# Binding the strand edge of a DapH/DapD/GlmU-related protein

An exposed β-strand offers backbone hydrogen bonds that water can satisfy as readily as a partner can. A binder must replace that water while fitting the charged and nonpolar side chains nearby. Here an 88-residue minibinder faces this problem on a bacterial DapH/DapD/GlmU-related protein. Every structure and binding effect described is computed, not measured.

Target sequence: MIEIGDNVRITSGVRFVTHDGGVWVLRHKYPELSDIDLFGKIRIGNNVHIGFNAIIMPGVTIGDNCIIGCGTIVTHDIPANSIVVGVPGRVIESVGEYAAKHDDD

Starting binder: GLQRFKLEDIILNPRGRIVTANLVDGTSATFTDAKIVFDADGVLTVKSPQGTLRIDLNADPDDPDGYDIAEVDLKDENALKPSPDARQ

Predicted structure:
Amino acid sequence: MIEIGDNVRITSGVRFVTHDGGVWVLRHKYPELSDIDLFGKIRIGNNVHIGFNAIIMPGVTIGDNCIIGCGTIVTHDIPANSIVVGVPGRVIESVGEYAAKHDDD
Amino acid sequence: GLQRFKLEDIILNPRGRIVTANLVDGTSATFTDAKIVFDADGVLTVKSPQGTLRIDLNADPDDPDGYDIAEVDLKDENALKPSPDARQ
Repeated sequence: MIEIGDNVRITSGVRFVTHDGGVWVLRHKYPELSDIDLFGKIRIGNNVHIGFNAIIMPGVTIGDNCIIGCGTIVTHDIPANSIVVGVPGRVIESVGEYAAKHDDD
Repeated sequence: GLQRFKLEDIILNPRGRIVTANLVDGTSATFTDAKIVFDADGVLTVKSPQGTLRIDLNADPDDPDGYDIAEVDLKDENALKPSPDARQ
């Protein structure tokens, strides 16, 4: 299940992954787990931009006022007011710091 | 009628009941007083007085009919307008 707040911008190529397909391995290795499935709810707060080709993994919560950079794979919960880039996604700075850098060009 | 467009982005305001879909061709559709439904499979459906929109946000990238393609049925065929933010 995917829950999204207000003012959420989803750009092209973004994927929301709600199911852990890696359980394929567990089903094969452990006969007692042949029917196992793992799902993770995704929650996205308010005022969030999700950049081109980002991937949001199961069970992730993204807080308010976040910027997810292009191509980021978000594997952990993201606190509010964060700028996140990379694989795996890391918070590199706050939105406030980001705004200060770009008000002067 | 039903048309298929490639989305550039979509801006969702579920509590505000507003959706803006910006299309790759530089046009935009705005749905107000909108009912927004995400189902368990990641399919977004928007119903509004302006018409309906459906897109599968989790479409298989190998599916030629699903990835970034919105199915849009506008009641007013002139409802598509130049996007106010036609920048790259």

Binder strand 2 pairs through E8, I10 and L12 with the target backbone between N7 and S12. Edits always name binder residues, and each candidate is built on the running best and compared with it.

## 1. G42M

Q: Binder G42, on strand 6, grazes target I2. Does G42M give the target a stronger predicted partner?

A: No, an equivalent one. Methionine rests against target I2 and F16, but the extra contact brings no clear gain. The start remains the running best.

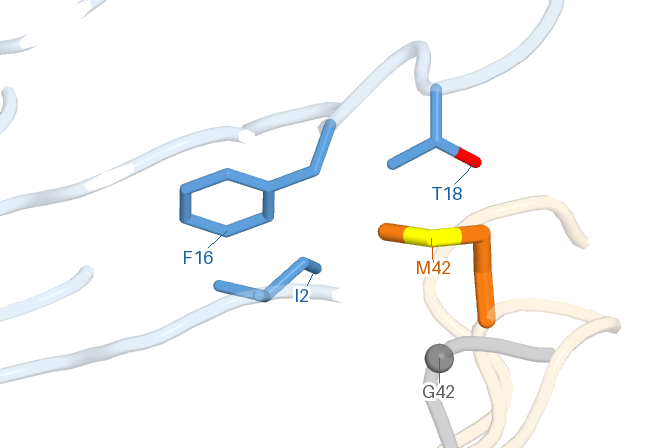
G42M near target I2, F16 and T18, with the old side chain gray, the new one orange and target residues blue. Throughout, dashed lines are the polar contacts of just the one model drawn; only those that persist from model to model count as bonds in the text.

## 2. F38L

Q: Binder F38, on strand 5, leans on target I4. Is the prediction for F38L better, worse or a tie?

A: Better, and F38L is carried forward. Leucine contacts both target I2 and I4, and the binder's N58 backbone gains a hydrogen bond to target R15. The smaller, branched side chain may fit these isoleucines more comfortably than a flat ring.

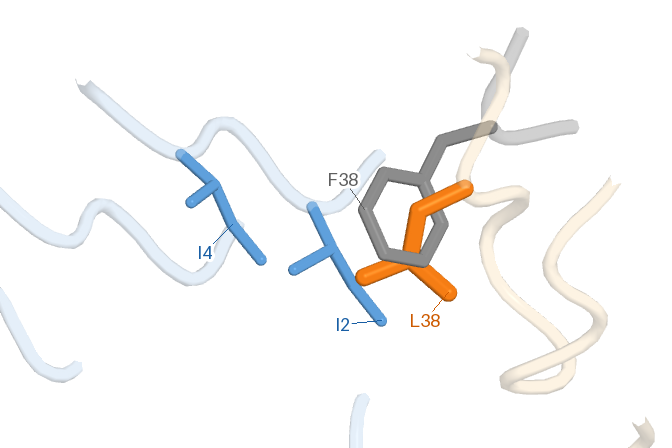
F38L beside target I2 and I4.

## 3. P14E+A40L

Q: In the binder's loops, P14 lies against target G5 and D6, and the A40 backbone hydrogen-bonds to target T18. With P14E+A40L, is binding predicted to drop?

A: Yes, sharply, so neither edit is kept. The complex cannot be modelled reliably, leaving the new contacts unknown. Glutamate might loosen the loop or repel target D6, or leucine might crowd its site, but their effects cannot be separated.

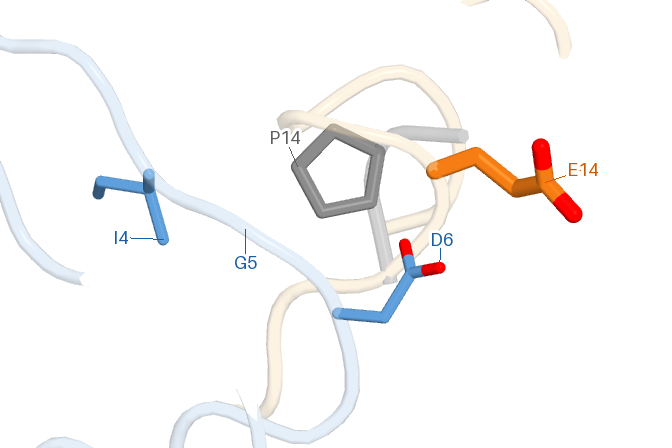
P14E with target I4, G5 and D6.

## 4. G16R+D68N

Q: In the binder's loops, the G16 backbone hydrogen-bonds to target D6, while D68 bonds to target S12 and the G13 backbone. Should I expect G16R+D68N to boost binding?

A: Yes, a boost is predicted, and both edits join the running best. Binder R16 only brushes target D6, while N68 sits against target S12 and bonds to it through its own backbone. Elsewhere, binder L7 gains a backbone bond to target S12, binder D60 a salt bridge to target R15, and binder Y67 contact with target F52. The loops may settle more favorably, though neither edit can be credited alone.

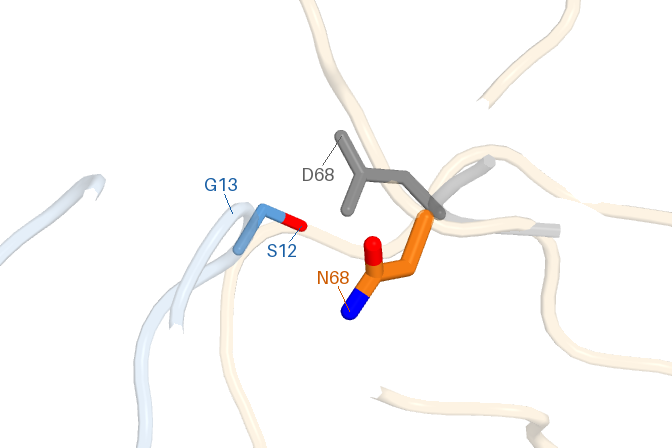
D68N beside target S12 and G13.

## 5. L12T+G66S

Q: Binder L12 pairs with the backbone of target N7 and V8 and touches target I4. Binder loop residue G66 skims target S12, G13 and F52. Does L12T+G66S improve predicted recognition?

A: No, predicted recognition worsens greatly, and the pair is dropped. Threonine keeps the pairing and adds a bond to the target V8 backbone, but loses target I4. Serine makes no lasting contact, and binder D60 loses its salt bridge. Lost nonpolar packing is a plausible cause, although replacing the flexible glycine could also matter.

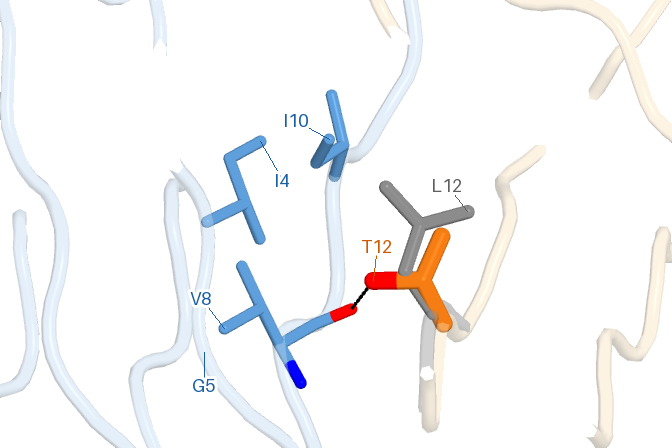
L12T among target I4, G5, V8 and I10.

## 6. A40D

Q: Binder A40 bonds through its backbone to target T18. Could you check whether A40D makes a stronger predicted partner?

A: It makes an equivalent one and is not kept. Aspartate retains that bond and adds one to the target M1 backbone, perhaps only repaying the cost of shedding water.

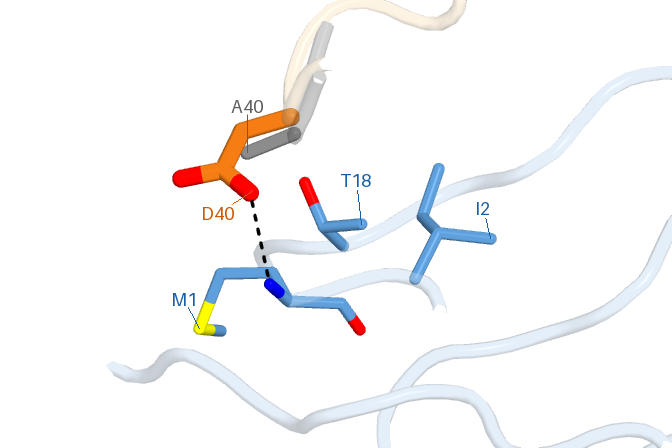
A40D near target M1, I2 and T18.

## 7. N68S

Q: Binder N68 touches target S12 and bonds to it through its own backbone. How would you tag the N68S prediction: better, worse or tie?

A: Tie, so N68 stays. Serine preserves the backbone bond and also bonds to the target G13 backbone, suggesting that either neutral polar residue suits this loop.

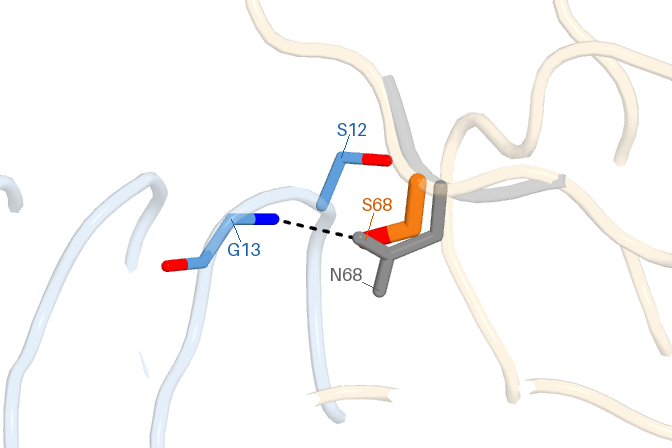
N68S beside target S12 and G13.

## 8. L57F

Q: Binder loop residue L57 rests on target F16. Assume L57F is introduced. Is binding predicted to drop?

A: No, it is predicted to rise, and L57F is carried forward. Phenylalanine reaches target I10 as well as F16, probably filling this nonpolar patch more fully. Binder L38 also gains backbone pairing with target I2, and binder P14 reaches target I4, although the binder's D60 salt bridge disappears.

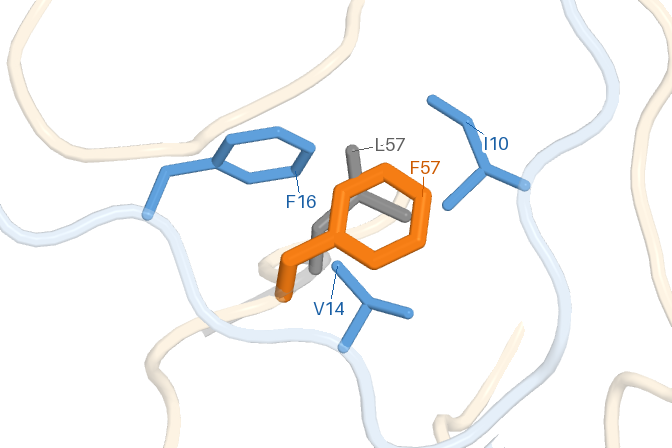
L57F with target I10, V14 and F16.

## 9. A40D

Q: Binder A40 now touches target F39 besides bonding to target T18. Should I expect A40D to boost binding in this setting?

A: No, expect no change, and A40 stays. Aspartate keeps both contacts, lies against target M1 and bonds to its backbone. A possibly mobile chain end may offer little anchorage.

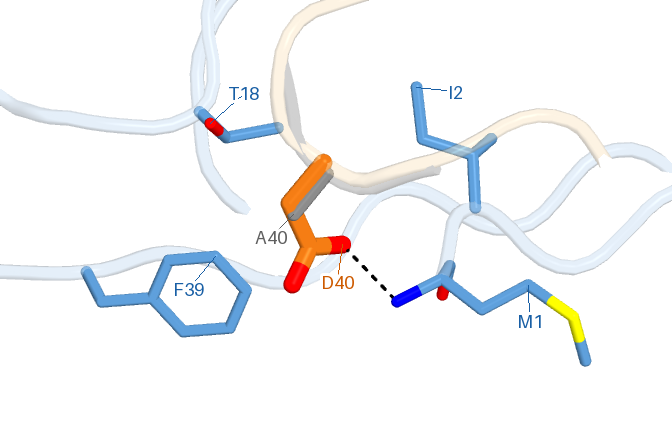
A40D with target M1, I2, T18 and F39.

## 10. E8K

Q: Binder E8, on strand 2, pairs with the target S12 backbone. Does E8K confer improved recognition?

A: No, predicted recognition is unaffected, and E8 stays. Lysine makes the same main-chain bond, which probably explains why reversing the charge matters little.

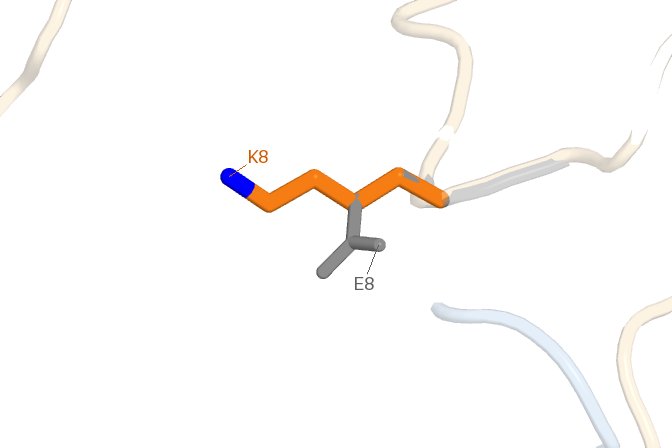
E8K, with no target residue close enough to draw.

## 11. I10V

Q: Binder I10, on strand 2, meets target I10 through both backbone pairing and packing. Is I10V predicted to make a stronger partner?

A: No, an equivalent one, so it is set aside. Valine keeps the pairing but loses the packing, and binder R16 loses a backbone bond to target D6. The pairing seems to matter more than the extra carbon.

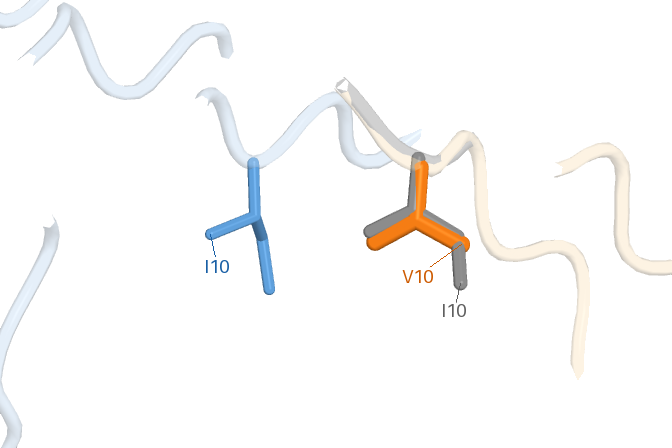
Binder I10V opposite target I10.

## 12. R15A

Q: Binder loop residue R15 lies against target D6 and makes a backbone bond to it. Is R15A predicted to be better, worse or tied?

A: Tied, and the running best stands. Alanine gives up the packing but retains the bond, so the long, charged side chain appears dispensable.

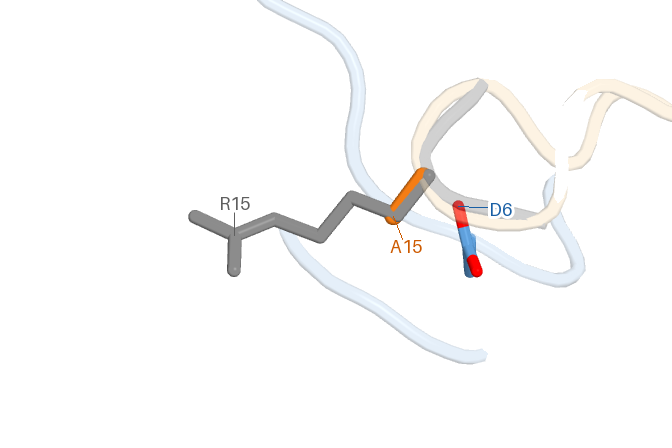
R15A beside target D6.

## 13. R87D

Q: Binder R87, in the terminal loop, has only glancing contact with target R9. If R87D is introduced, is binding predicted to drop?

A: No, it is predicted to stay level, and R87 remains. Aspartate finds no persistent partner, suggesting that this position is too peripheral to exploit the target's positive charge.

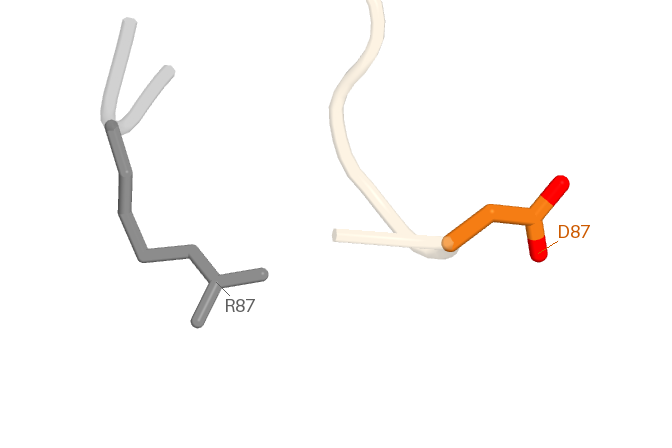
R87D, with the old binder overlaid on the new pose and no target residue close enough to draw.

## 14. I11F

Q: Binder I11, on strand 2, lies against target R9. Should I expect a boost from I11F?

A: No, expect similar binding, so I11 stays. The ring also contacts target R9, while binder D9 loses its packing there, binder L7 its bond to target S12, and binder Y67 its contact with target F52. These losses may be minor or offset by the ring.

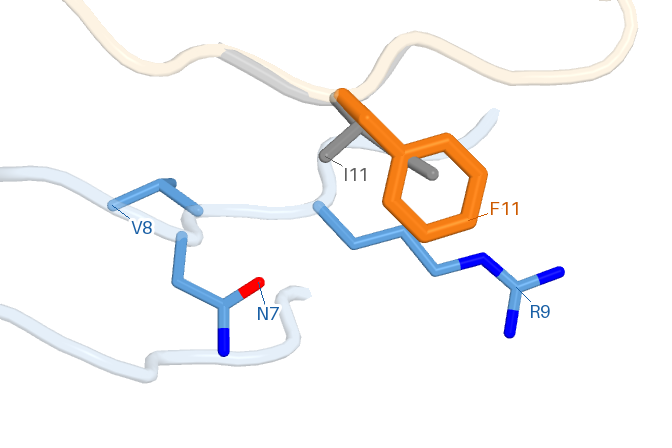
I11F near target N7, V8 and R9.

## 15. L7P

Q: Binder loop residue L7 bonds through its backbone to target S12. Does L7P improve predicted recognition?

A: No, it is unaffected, and L7 stays. Proline only grazes target S12, binder N68 loses its backbone bond there, and binder I10 and Y67 lose packing. The contacts do not explain the tie.

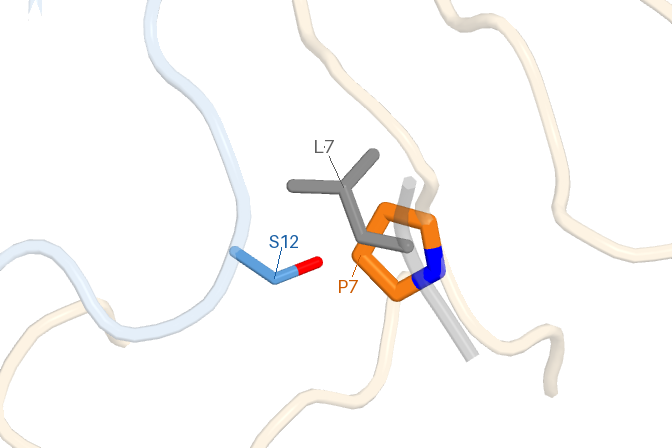
L7P beside target S12.

## 16. E8D

Q: Binder E8 shares a main-chain bond with target S12. Would E8D give the target a stronger predicted partner?

A: No, an equivalent one, and it is not adopted. Aspartate preserves the bond just as lysine does, again pointing to a backbone role.

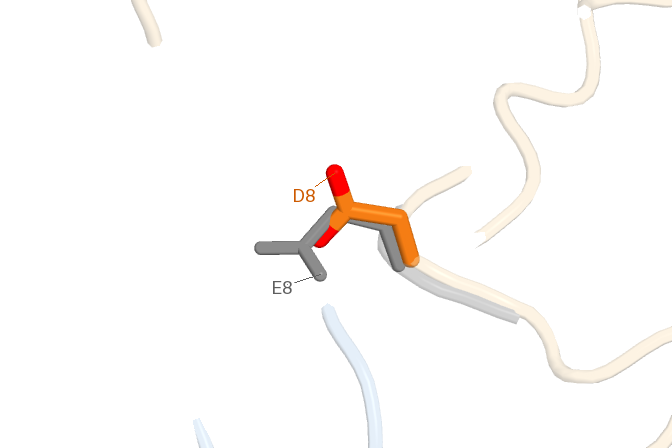
E8D, with no target residue near enough to show.

## 17. A86Y

Q: Binder A86, in the terminal loop, has no stable target contact. Which tag fits the A86Y prediction: better, worse or tie?

A: Tie, so A86 stays. Tyrosine also fails to engage, probably because it lies outside the interface.

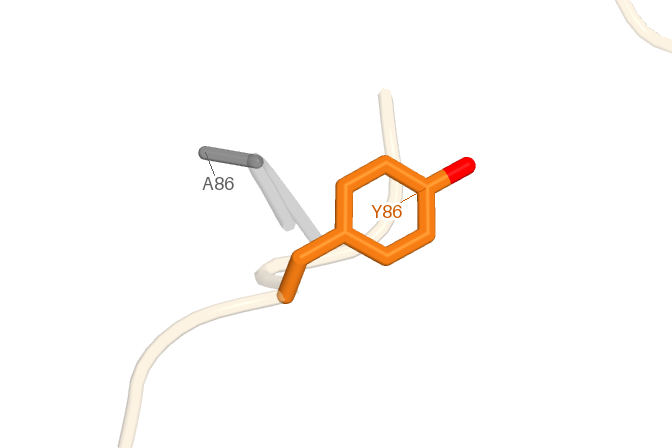
A86Y, with the old binder overlaid on the new pose and no target residue near enough to show.

## 18. G66H

Q: Binder G66 lightly brushes target S12, G13 and F52. Assuming G66H is introduced, is binding predicted to drop?

A: No, it is predicted to hold level, and G66 stays. Histidine makes the same faint contacts, while binder I10 loses packing with target I10. Glycine appears unnecessary here, which hints, without proving, that L12T drives the decline in candidate 5.

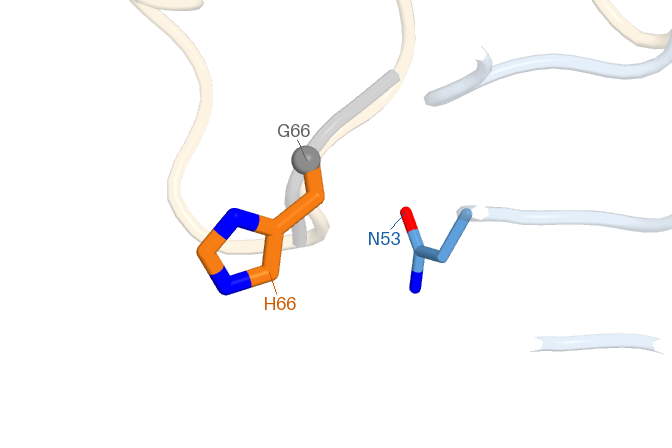
G66H near target N53.

## The overall best

Candidate 8, carrying G16R+F38L+L57F+D68N, is the overall best. Its predicted binding is far better than the start's, and its interface is modelled with confidence.

Final binder: GLQRFKLEDIILNPRRRIVTANLVDGTSATFTDAKIVLDADGVLTVKSPQGTLRIDFNADPDDPDGYNIAEVDLKDENALKPSPDARQ

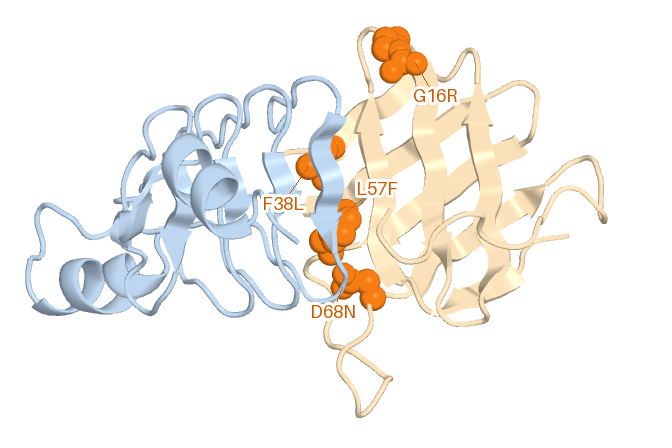
The final complex, with the target pale blue, the binder pale orange and side chains that differ from the start as orange spheres.

## What this target wants

The predictions favor a paired strand, with binder positions 8, 10 and 12 bonding to the target backbone from N7 to S12. Position 8 accepts either charge, position 10 isoleucine or valine, and position 11 isoleucine or phenylalanine. Binder D9 forms a salt bridge with target R9, though its importance is untested.

Beside the strand, they favor nonpolar side chains sized to their sites: leucine at binder 38, by target I2, and phenylalanine at binder 57, over target I10 and F16. Near target S12 and G13, asparagine and serine serve about equally at binder 68. Arginine at binder 16 is supported only together with D68N.

The combinations to avoid are P14E+A40L and L12T+G66S, so keeping binder P14 and L12 and a small residue at 40 is the cautious choice. Extra contact from M42 or D40, and the edits tried in the binder's tail, bring no predicted gain.